# A nanobody against the HKU1 macro domain

The target was the macro domain of replicase polyprotein 1ab from human coronavirus HKU1. The site comprised a β-strand and the helices and loops around it.

Target sequence: ELAQLYGLCITPNVCFVKGDIINVARLVKADVIVNPANGHMLHGGGVAKAIAVAAGKKFSKETAAMVKSKGVCQVGDCYVSTGGKLCKTILNIVGPDARQDGRQSYVLLARAYKHLNNYDCCLSTLISAGIFSVPADVSLTYLLGVVDKQVILVSNNKEDFDIIQKCQITSV

Starting nanobody (VHH): QLQLVESGGGLVQAGGSMRLSCAASGTTIILNMGWHRQAPGKQRELVARIENGITSYDDSVKGRFTISRDNTKNTVYLQMNSLKVEDTAVYYCAALAEIPGSGPLILELYWGQGTQVTVSS

The two are predicted to dock like this:
């Protein structure tokens, strides 16, 4: 469906969209969105804050309640919640922080990306890129290698855009 | 390069009707178009979208607003009926389209400059 609909993908199952994640998600009517969460579900900054604001208080209360009942979400794991006002379902995935998780970061990144395979199509950013110190091209490599379901990959970051453009050259 | 130009905004009495137009210029393939709005002090929010003839609407406008697209003119319309004071906002046209010259693998969200709609009681 994704490859047919957009026809303009990095691979048959992954399409890149340059834009703001919330506005892109709404315009394409995304059903499943990946939230780059921390284990405490404290959606205080960046993409996670934008998602929490857009999804609304019901989403924030649900994820907080999940931490109280099930504990801190481990790195590489996912708490699945309502999408509130934003979408049907949010995958709250805790990606590795390379500065803290060290040599385990890439195993944990693969585990994080595997959760997307449970859904027909996910809208996502590059997990653990940015302040979590995983290089964006490494995160993209794991996304492309691990996820075999459809992904709409969104970023408004110039570095990410440049990396994606380089991948187009090698995908022929 | 894709340019989006909105028209049709203005002042209207509550209960009235207004039609917004958004013309897209350029040779870029456009996959998805929509209307967003931003009221004072609020975040920009989707009002209506159209993709391959399939439409959807924010709950607050269902039954009152209709989005349509004329592919021969690369133009999207928003027919707004039974207008309420709460509909007062700047309305923005949005399109999801391929980036010119980057090949077919990269899409971008494009915005118009916006048009003011004011609904008076």
């Amino acid at each position: 469906e994704l490859a047919q609909l957009y026809g303009l993908c990095i691979t048959p199952n992954v399409c890149f969209v340059k834009g703001d994640i919330i506005n892109v998600a709404r315009l394409v009517k995304a059903d499943v969105i990946v939230n780059p969460a921390n284990g405490h579900m404290l959606h205080g900054g960046g993409v996670a804050k934008a998602i929490a604001v857009a999804a609304g208080k019901k989403f924030s209360k649900e994820t907080a309640a999940m931490v109280k009942s099930k504990g801190v979400c481990q790195v590489g794991d996912c708490y699945v919640s309502t999408g509130g006002k934003l979408c049907k379902t949010i995958l709250n995935i805790v990606g590795p922080d390379a500065r803290q998780d060290g040599r385990q970061s890439y195993v944990l990144l693969a585990r994080a990306y595997k959760h997307l395979n449970n859904y027909d199509c996910c809208l996502s950013t590059l997990i653990s890129a940015g302040i979590f110190s995983v290089p964006a091209d490494v995160s993209l490599t794991y996304l492309l290698g691990v996820v075999d379901k459809q992904v709409i990959l969104v970023s408004n970051n110039k570095e990410d855009f440049d990396i994606i453009q380089k991948c187009q050259i090698t995908s022929v | 390069q894709l340019q989006l130009v909105e028209s049709g905004g203005g002042l209207v009495q509550a209960g009235g009707s207004m039609r917004l137009s958004c013309a897209a210029s350029g040779t870029t393939i456009i996959l998805n178009m929509g209307w967003h709005r931003q009221a004072p002090g609020k975040q920009r929010e989707l009002v209506a979208r159209i993709e391959n003839g399939i439409t959807s609407y924010d709950d607050s406008v269902k039954g009152r607003f209709t989005i349509s697209r004329d592919n021969t003119k690369n133009t999207v319309y928003l027919q707004m009926n039974s207008l309420k004071v709460e509909d007062t906002a700047v309305y923005y046209c949005a399109a999801l389209a391929e980036i010119p010259g980057s090949g077919p693998l990269i899409l971008e969200l494009y915005w118009g400059q916006g048009t003011q709609v004011t609904v008076s009681s």

Numbering is sequential along each chain and follows no antibody scheme. No binder here was made or tested; structures and outcomes alike were computed.

In the starting model, the binder's CDR3 paired with the target strand at Phe16 and Lys18, while CDR1 and CDR2 met target Leu27. Each variant was built on and compared with the template, the best design up to that point.

## The CDR3 strand and position 49

With glutamate in place of binder Arg49, leucine in place of Glu98 and glutamine in place of Leu107, the binder was predicted to bind far less tightly. Arg49 had hydrogen-bonded to the backbone of target Leu27, Glu98 had touched target Leu8, and Leu107 had paired with the target strand. The variant could not be placed reliably, so its contacts offered no explanation.

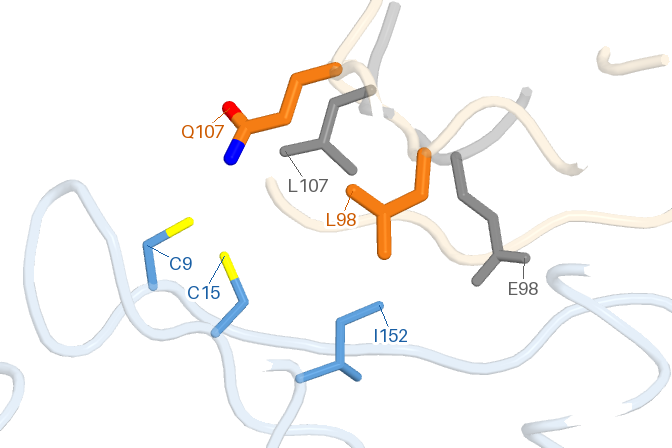
Binder Gln107 and Leu98 near target Cys9, Cys15 and Ile152, with the template overlaid on the variant's pose (old side chains gray, new orange, target blue). In every panel, a dashed line is a polar contact in that particular model; a bond that most other predictions lack is treated as absent in the text.

The predicted consequence of glutamine in place of binder Leu105 and valine in place of Leu107 was preserved binding, and the template stayed. Gln105 added a hydrogen bond to the backbone of target Cys9. Val107 touched less of the target but kept the backbone bonds to target Phe16 and Lys18, suggesting that strand pairing mattered more here than side-chain size.

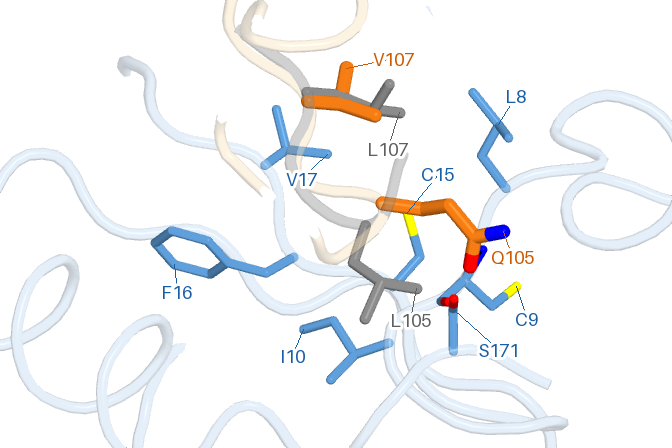
Binder Val107 and Gln105 with target Leu8, Cys9, Phe16 and Val17.

Phenylalanine in place of binder Ile106 greatly improved predicted binding, and this variant became the template. The ring kept isoleucine's contacts with target Phe16, Phe161, Ile164 and Gln168 and also reached Gln165, probably filling this largely hydrophobic patch better. Nearby, binder Ser102 gained a hydrogen bond to target Gln165, and binder Leu105 a backbone bond with target Phe16.

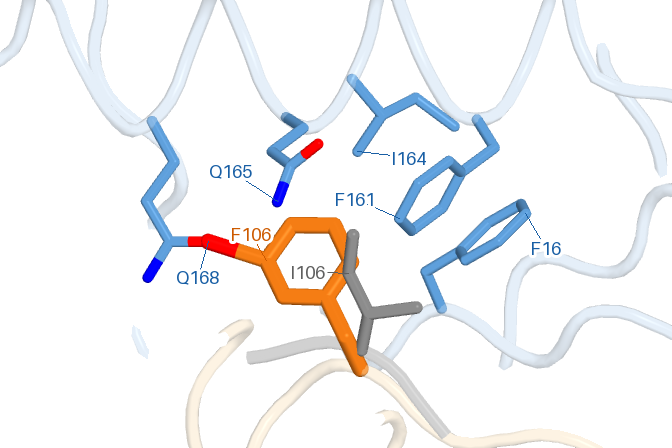
Phenylalanine in place of binder Ile106, among target Phe16, Phe161, Ile164, Gln165 and Gln168.

The bottom line on phenylalanine in place of binder Arg49 and arginine in place of Ile99 was far poorer predicted binding, and neither was kept. The binder adopted a different pose, with Phe49 against target Tyr106, Val107, Ala110 and Tyr142. Ile99 had touched target Phe161, whereas Arg99 found no lasting partner. Either substitution could have unsettled the original pose.

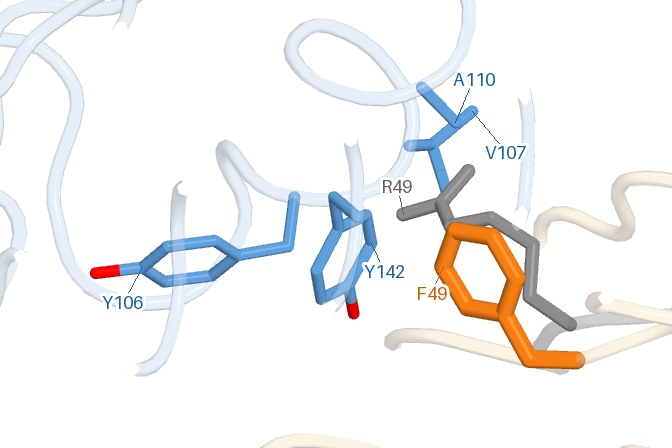
Phenylalanine in place of binder Arg49 near target Tyr106, Val107, Ala110 and Tyr142, with the template overlaid on the variant's pose.

## CDR3 and the surrounding loops

Provided isoleucine stood in place of binder Asn32 and leucine in place of Ser102, the binder's hold was predicted to tighten, and both entered the template. Ile32 gave up a hydrogen bond to the backbone of target Leu27 and lay against Leu27 and Val28. Binder Leu102 exchanged a hydrogen bond to target Gln165 for packing against Phe161 and Gln165. Burying more nonpolar surface may have helped, although neither substitution was tried alone.

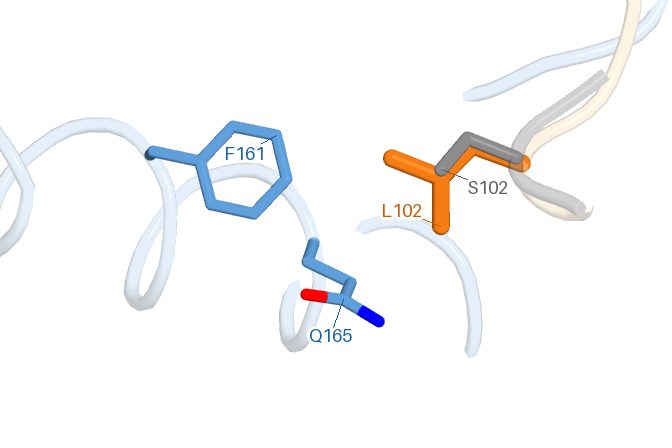
Leucine in place of binder Ser102, beside target Phe161 and Gln165.

With isoleucine in place of binder Leu31, tyrosine in place of Leu102 and asparagine in place of Leu105, the modelled binder appeared to bind about as tightly, leaving the template unchanged. Tyr102 added hydrogen bonds to target Gln165 and Gln168. However, Ile31 lost target Tyr6, and Asn105 lost packing against target Cys9 and Cys15. Gains and losses may have cancelled.

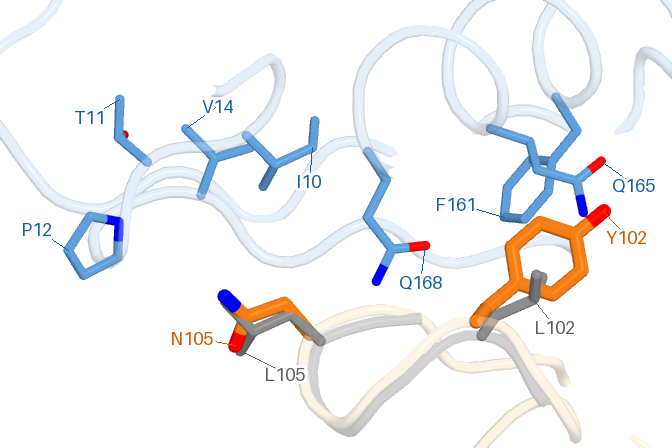
Binder Asn105 and Tyr102 with target Val14, Phe161, Gln165 and Gln168.

The computed consequence of aspartate in place of binder Ser56, serine in place of Pro104 and asparagine in place of Leu105 was slightly strengthened binding, and all three were carried forward. Asp56 formed a salt bridge with target Lys29, whose positive charge no longer lay close to binder Arg49. Ser104 lost proline's glancing contact with target Tyr6. Asn105 kept the backbone pairing with target Phe16 and traded leucine's packing for a hydrogen bond to the backbone of target Val14. No single substitution could be credited.

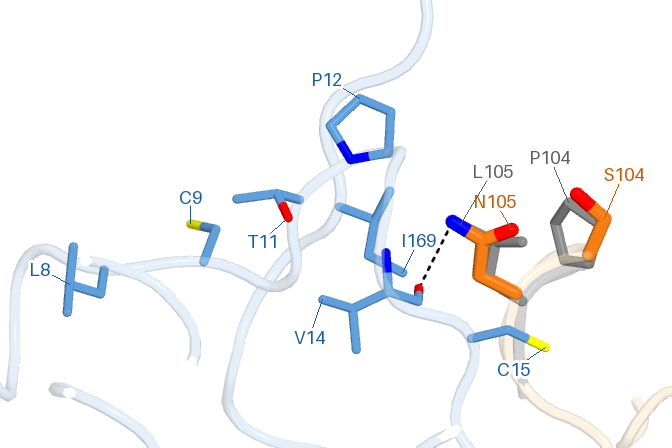
Binder Asn105 and Ser104 near target Cys9, Pro12, Val14 and Cys15.

Arginine in place of binder Leu107 had essentially no effect on predicted binding and was not retained. It lost contact with target Val17 but still touched Cys15 and paired with Phe16 and Lys18. As with valine, the backbone seemed to do the important work.

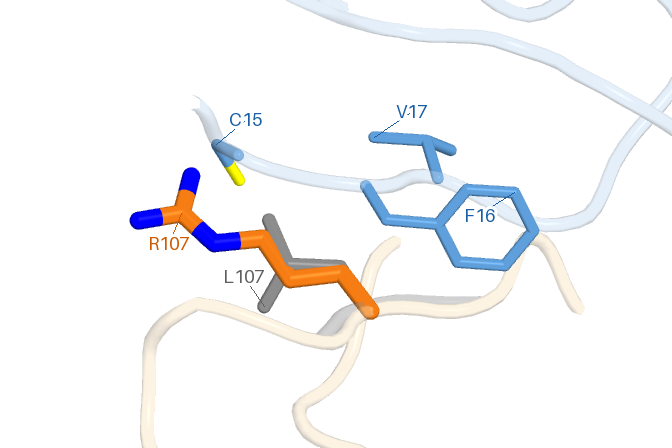
Arginine in place of binder Leu107, beside target Cys15, Phe16 and Val17.

The bottom line on glutamine in place of binder Met33, serine in place of Leu102 and valine in place of Phe106 was slightly poorer computed binding, so the template stood. Residue 33 only grazed target Leu27 in either form. Ser102 merely brushed target Phe161 and Gln165, and Val106 exchanged target Phe16, Ile164 and Gln165 for Phe161 and Ile169. The smaller side chains plausibly covered this patch less well.

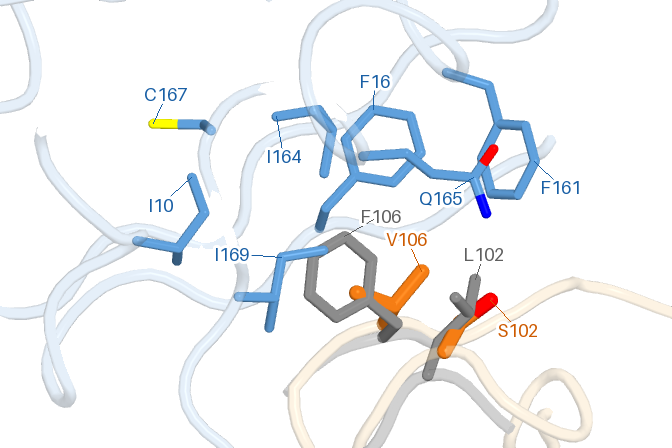
Binder Val106 and Ser102 with target Phe16, Phe161, Ile164, Gln165 and Ile169.

## The CDR2 and CDR1 side

Provided serine stood in place of binder Ile54, the binder's grip was expected to stay about the same, and the template was retained. Neither side chain made steady contact with the target, which probably explained the indifference.

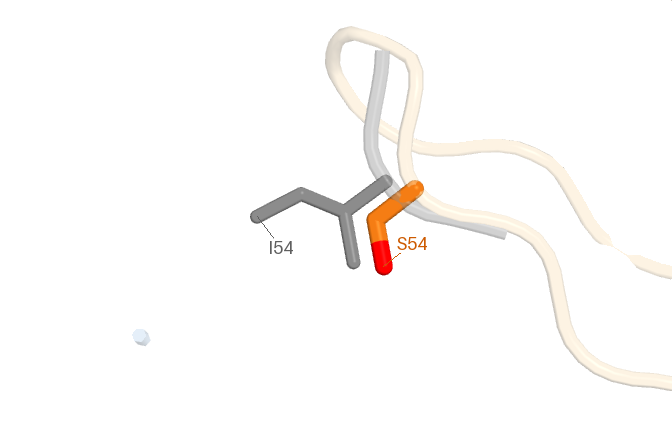
Serine in place of binder Ile54, with no target residue near enough to draw.

With serine in place of binder Asp56, the binder was predicted to bind about as tightly, and the template kept aspartate. Serine still touched target Lys29 but could not form the salt bridge. That bridge therefore seemed to contribute little, as is common for ion pairs exposed to water.

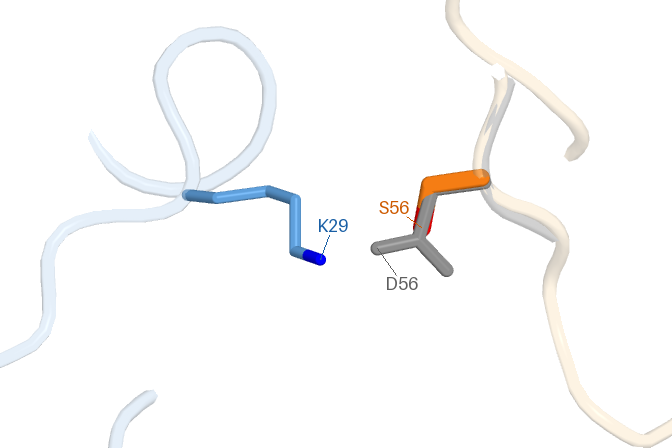
Serine in place of binder Asp56, beside target Lys29.

The predicted consequence of methionine in place of binder Ile32 and isoleucine in place of Gly34 was greatly weakened binding, and both were dropped. Met32 lost target Val28 and only skimmed Leu27, against which binder Ile34 now pressed. Binder Arg49 lost its packing there, and binder Arg44 and Leu46 lost their contacts with target Arg26. Added bulk may have crowded this helix, though the two substitutions were not separated.

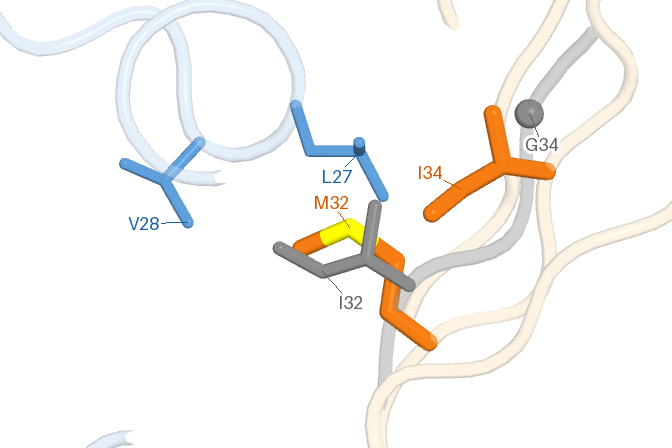
Binder Met32 and Ile34 beside target Leu27 and Val28.

## Side chains of CDR3 and CDR2

Valine in place of binder Phe106, together with tyrosine in place of Glu108, greatly weakened predicted binding, and the template stayed. Val106 left target Phe16, Ile164 and Gln165 and touched only Gln168. Tyr108 still lay against target Lys18 but offered no complementary charge. Because the earlier Val106 variant had suffered only slightly, tyrosine or the particular combination probably added to the damage.

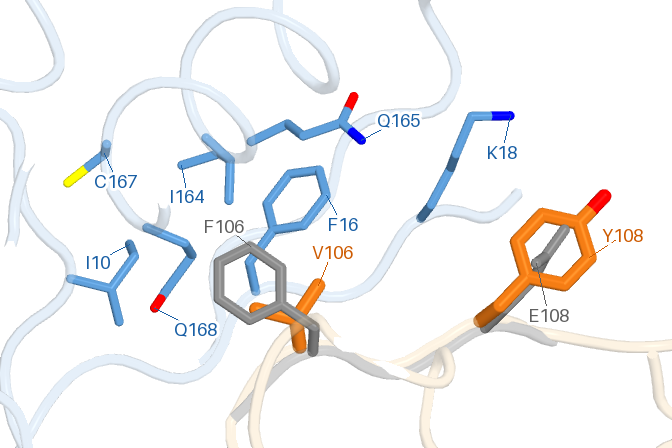
Binder Val106 and Tyr108 with target Phe16, Lys18, Ile164, Gln165 and Gln168.

The bottom line on tyrosine in place of binder Arg49 and aspartate in place of Ile99 was far poorer modelled binding, and neither was adopted. Tyr49 still contacted target Leu27 and Lys29 but lacked arginine's hydrogen bond to the Leu27 backbone. Asp99 turned a faint contact with target Lys18 into a salt bridge, while binder Ile32 and Leu102 lost target Val28 and Phe161, respectively. The bridge apparently could not make up for these losses.

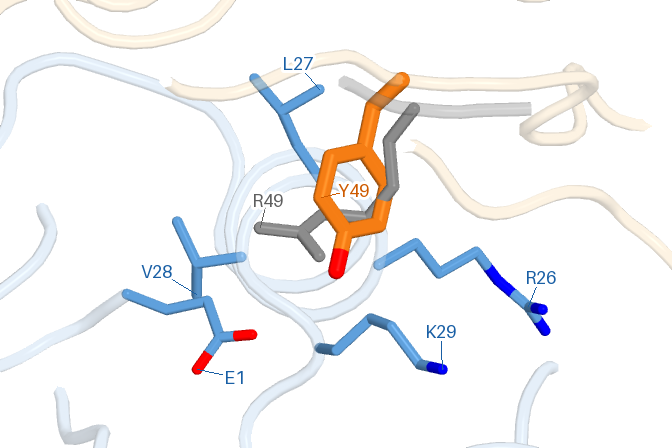
Tyrosine in place of binder Arg49, near target Arg26, Leu27, Val28 and Lys29.

Provided valine stood in place of binder Glu98, the predicted hold remained much the same, and the template was unchanged. Neither residue touched the target steadily. Binder residues 101 to 103 gained contacts with target Tyr6, without evident benefit.

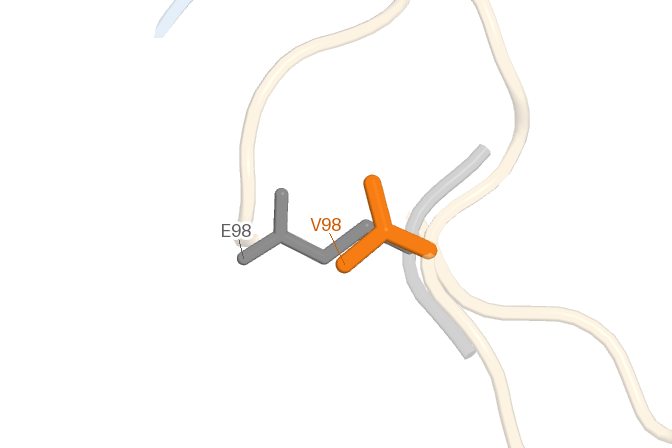
Valine in place of binder Glu98, with no target residue within drawing range.

## The interface as a whole

The best design carried Ile32, Asp56, Leu102, Ser104, Asn105 and Phe106. It was predicted to bind far better than the starting nanobody, and its interface was modelled with confidence.

Final sequence: QLQLVESGGGLVQAGGSMRLSCAASGTTIILIMGWHRQAPGKQRELVARIENGITDYDDSVKGRFTISRDNTKNTVYLQMNSLKVEDTAVYYCAALAEIPGLGSNFLELYWGQGTQVTVSS

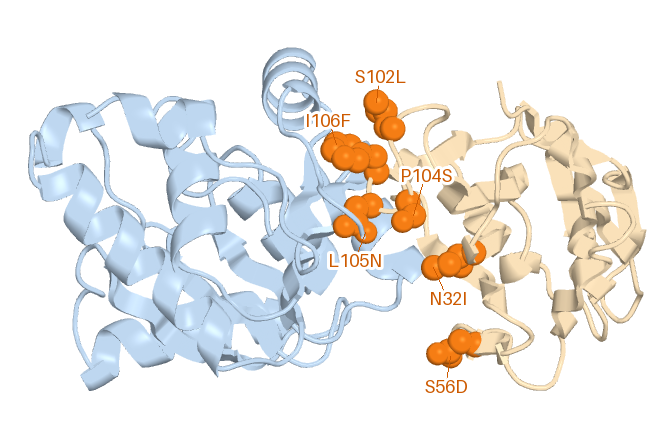
The final complex, with the target pale blue, the binder pale orange and side chains that differ from the start as orange spheres.

The predictions favored a CDR3 whose backbone, at positions 105, 107 and 109, paired with target Phe16 and Lys18. Along that strand, position 107 accepted leucine, valine or arginine, whereas position 106 clearly preferred an aromatic ring to isoleucine against target Phe16 and Ile164. Nonpolar residues at binder positions 32 and 102 were favored as a pair, covering target Leu27 and Val28 on one side and Phe161 on the other, although tyrosine also seemed acceptable at 102. Binder positions 54, 56 and 98 mattered little in the substitutions tried.

The predictions also favored keeping binder Arg49 for its hydrogen bond to the target backbone, Glu108 beside target Lys18, and a small residue at binder position 34. The changes to avoid, each seen only in combination with others, were replacing Arg49 or Glu108, placing a charge at 99, shrinking 106 to valine and adding bulk at 34.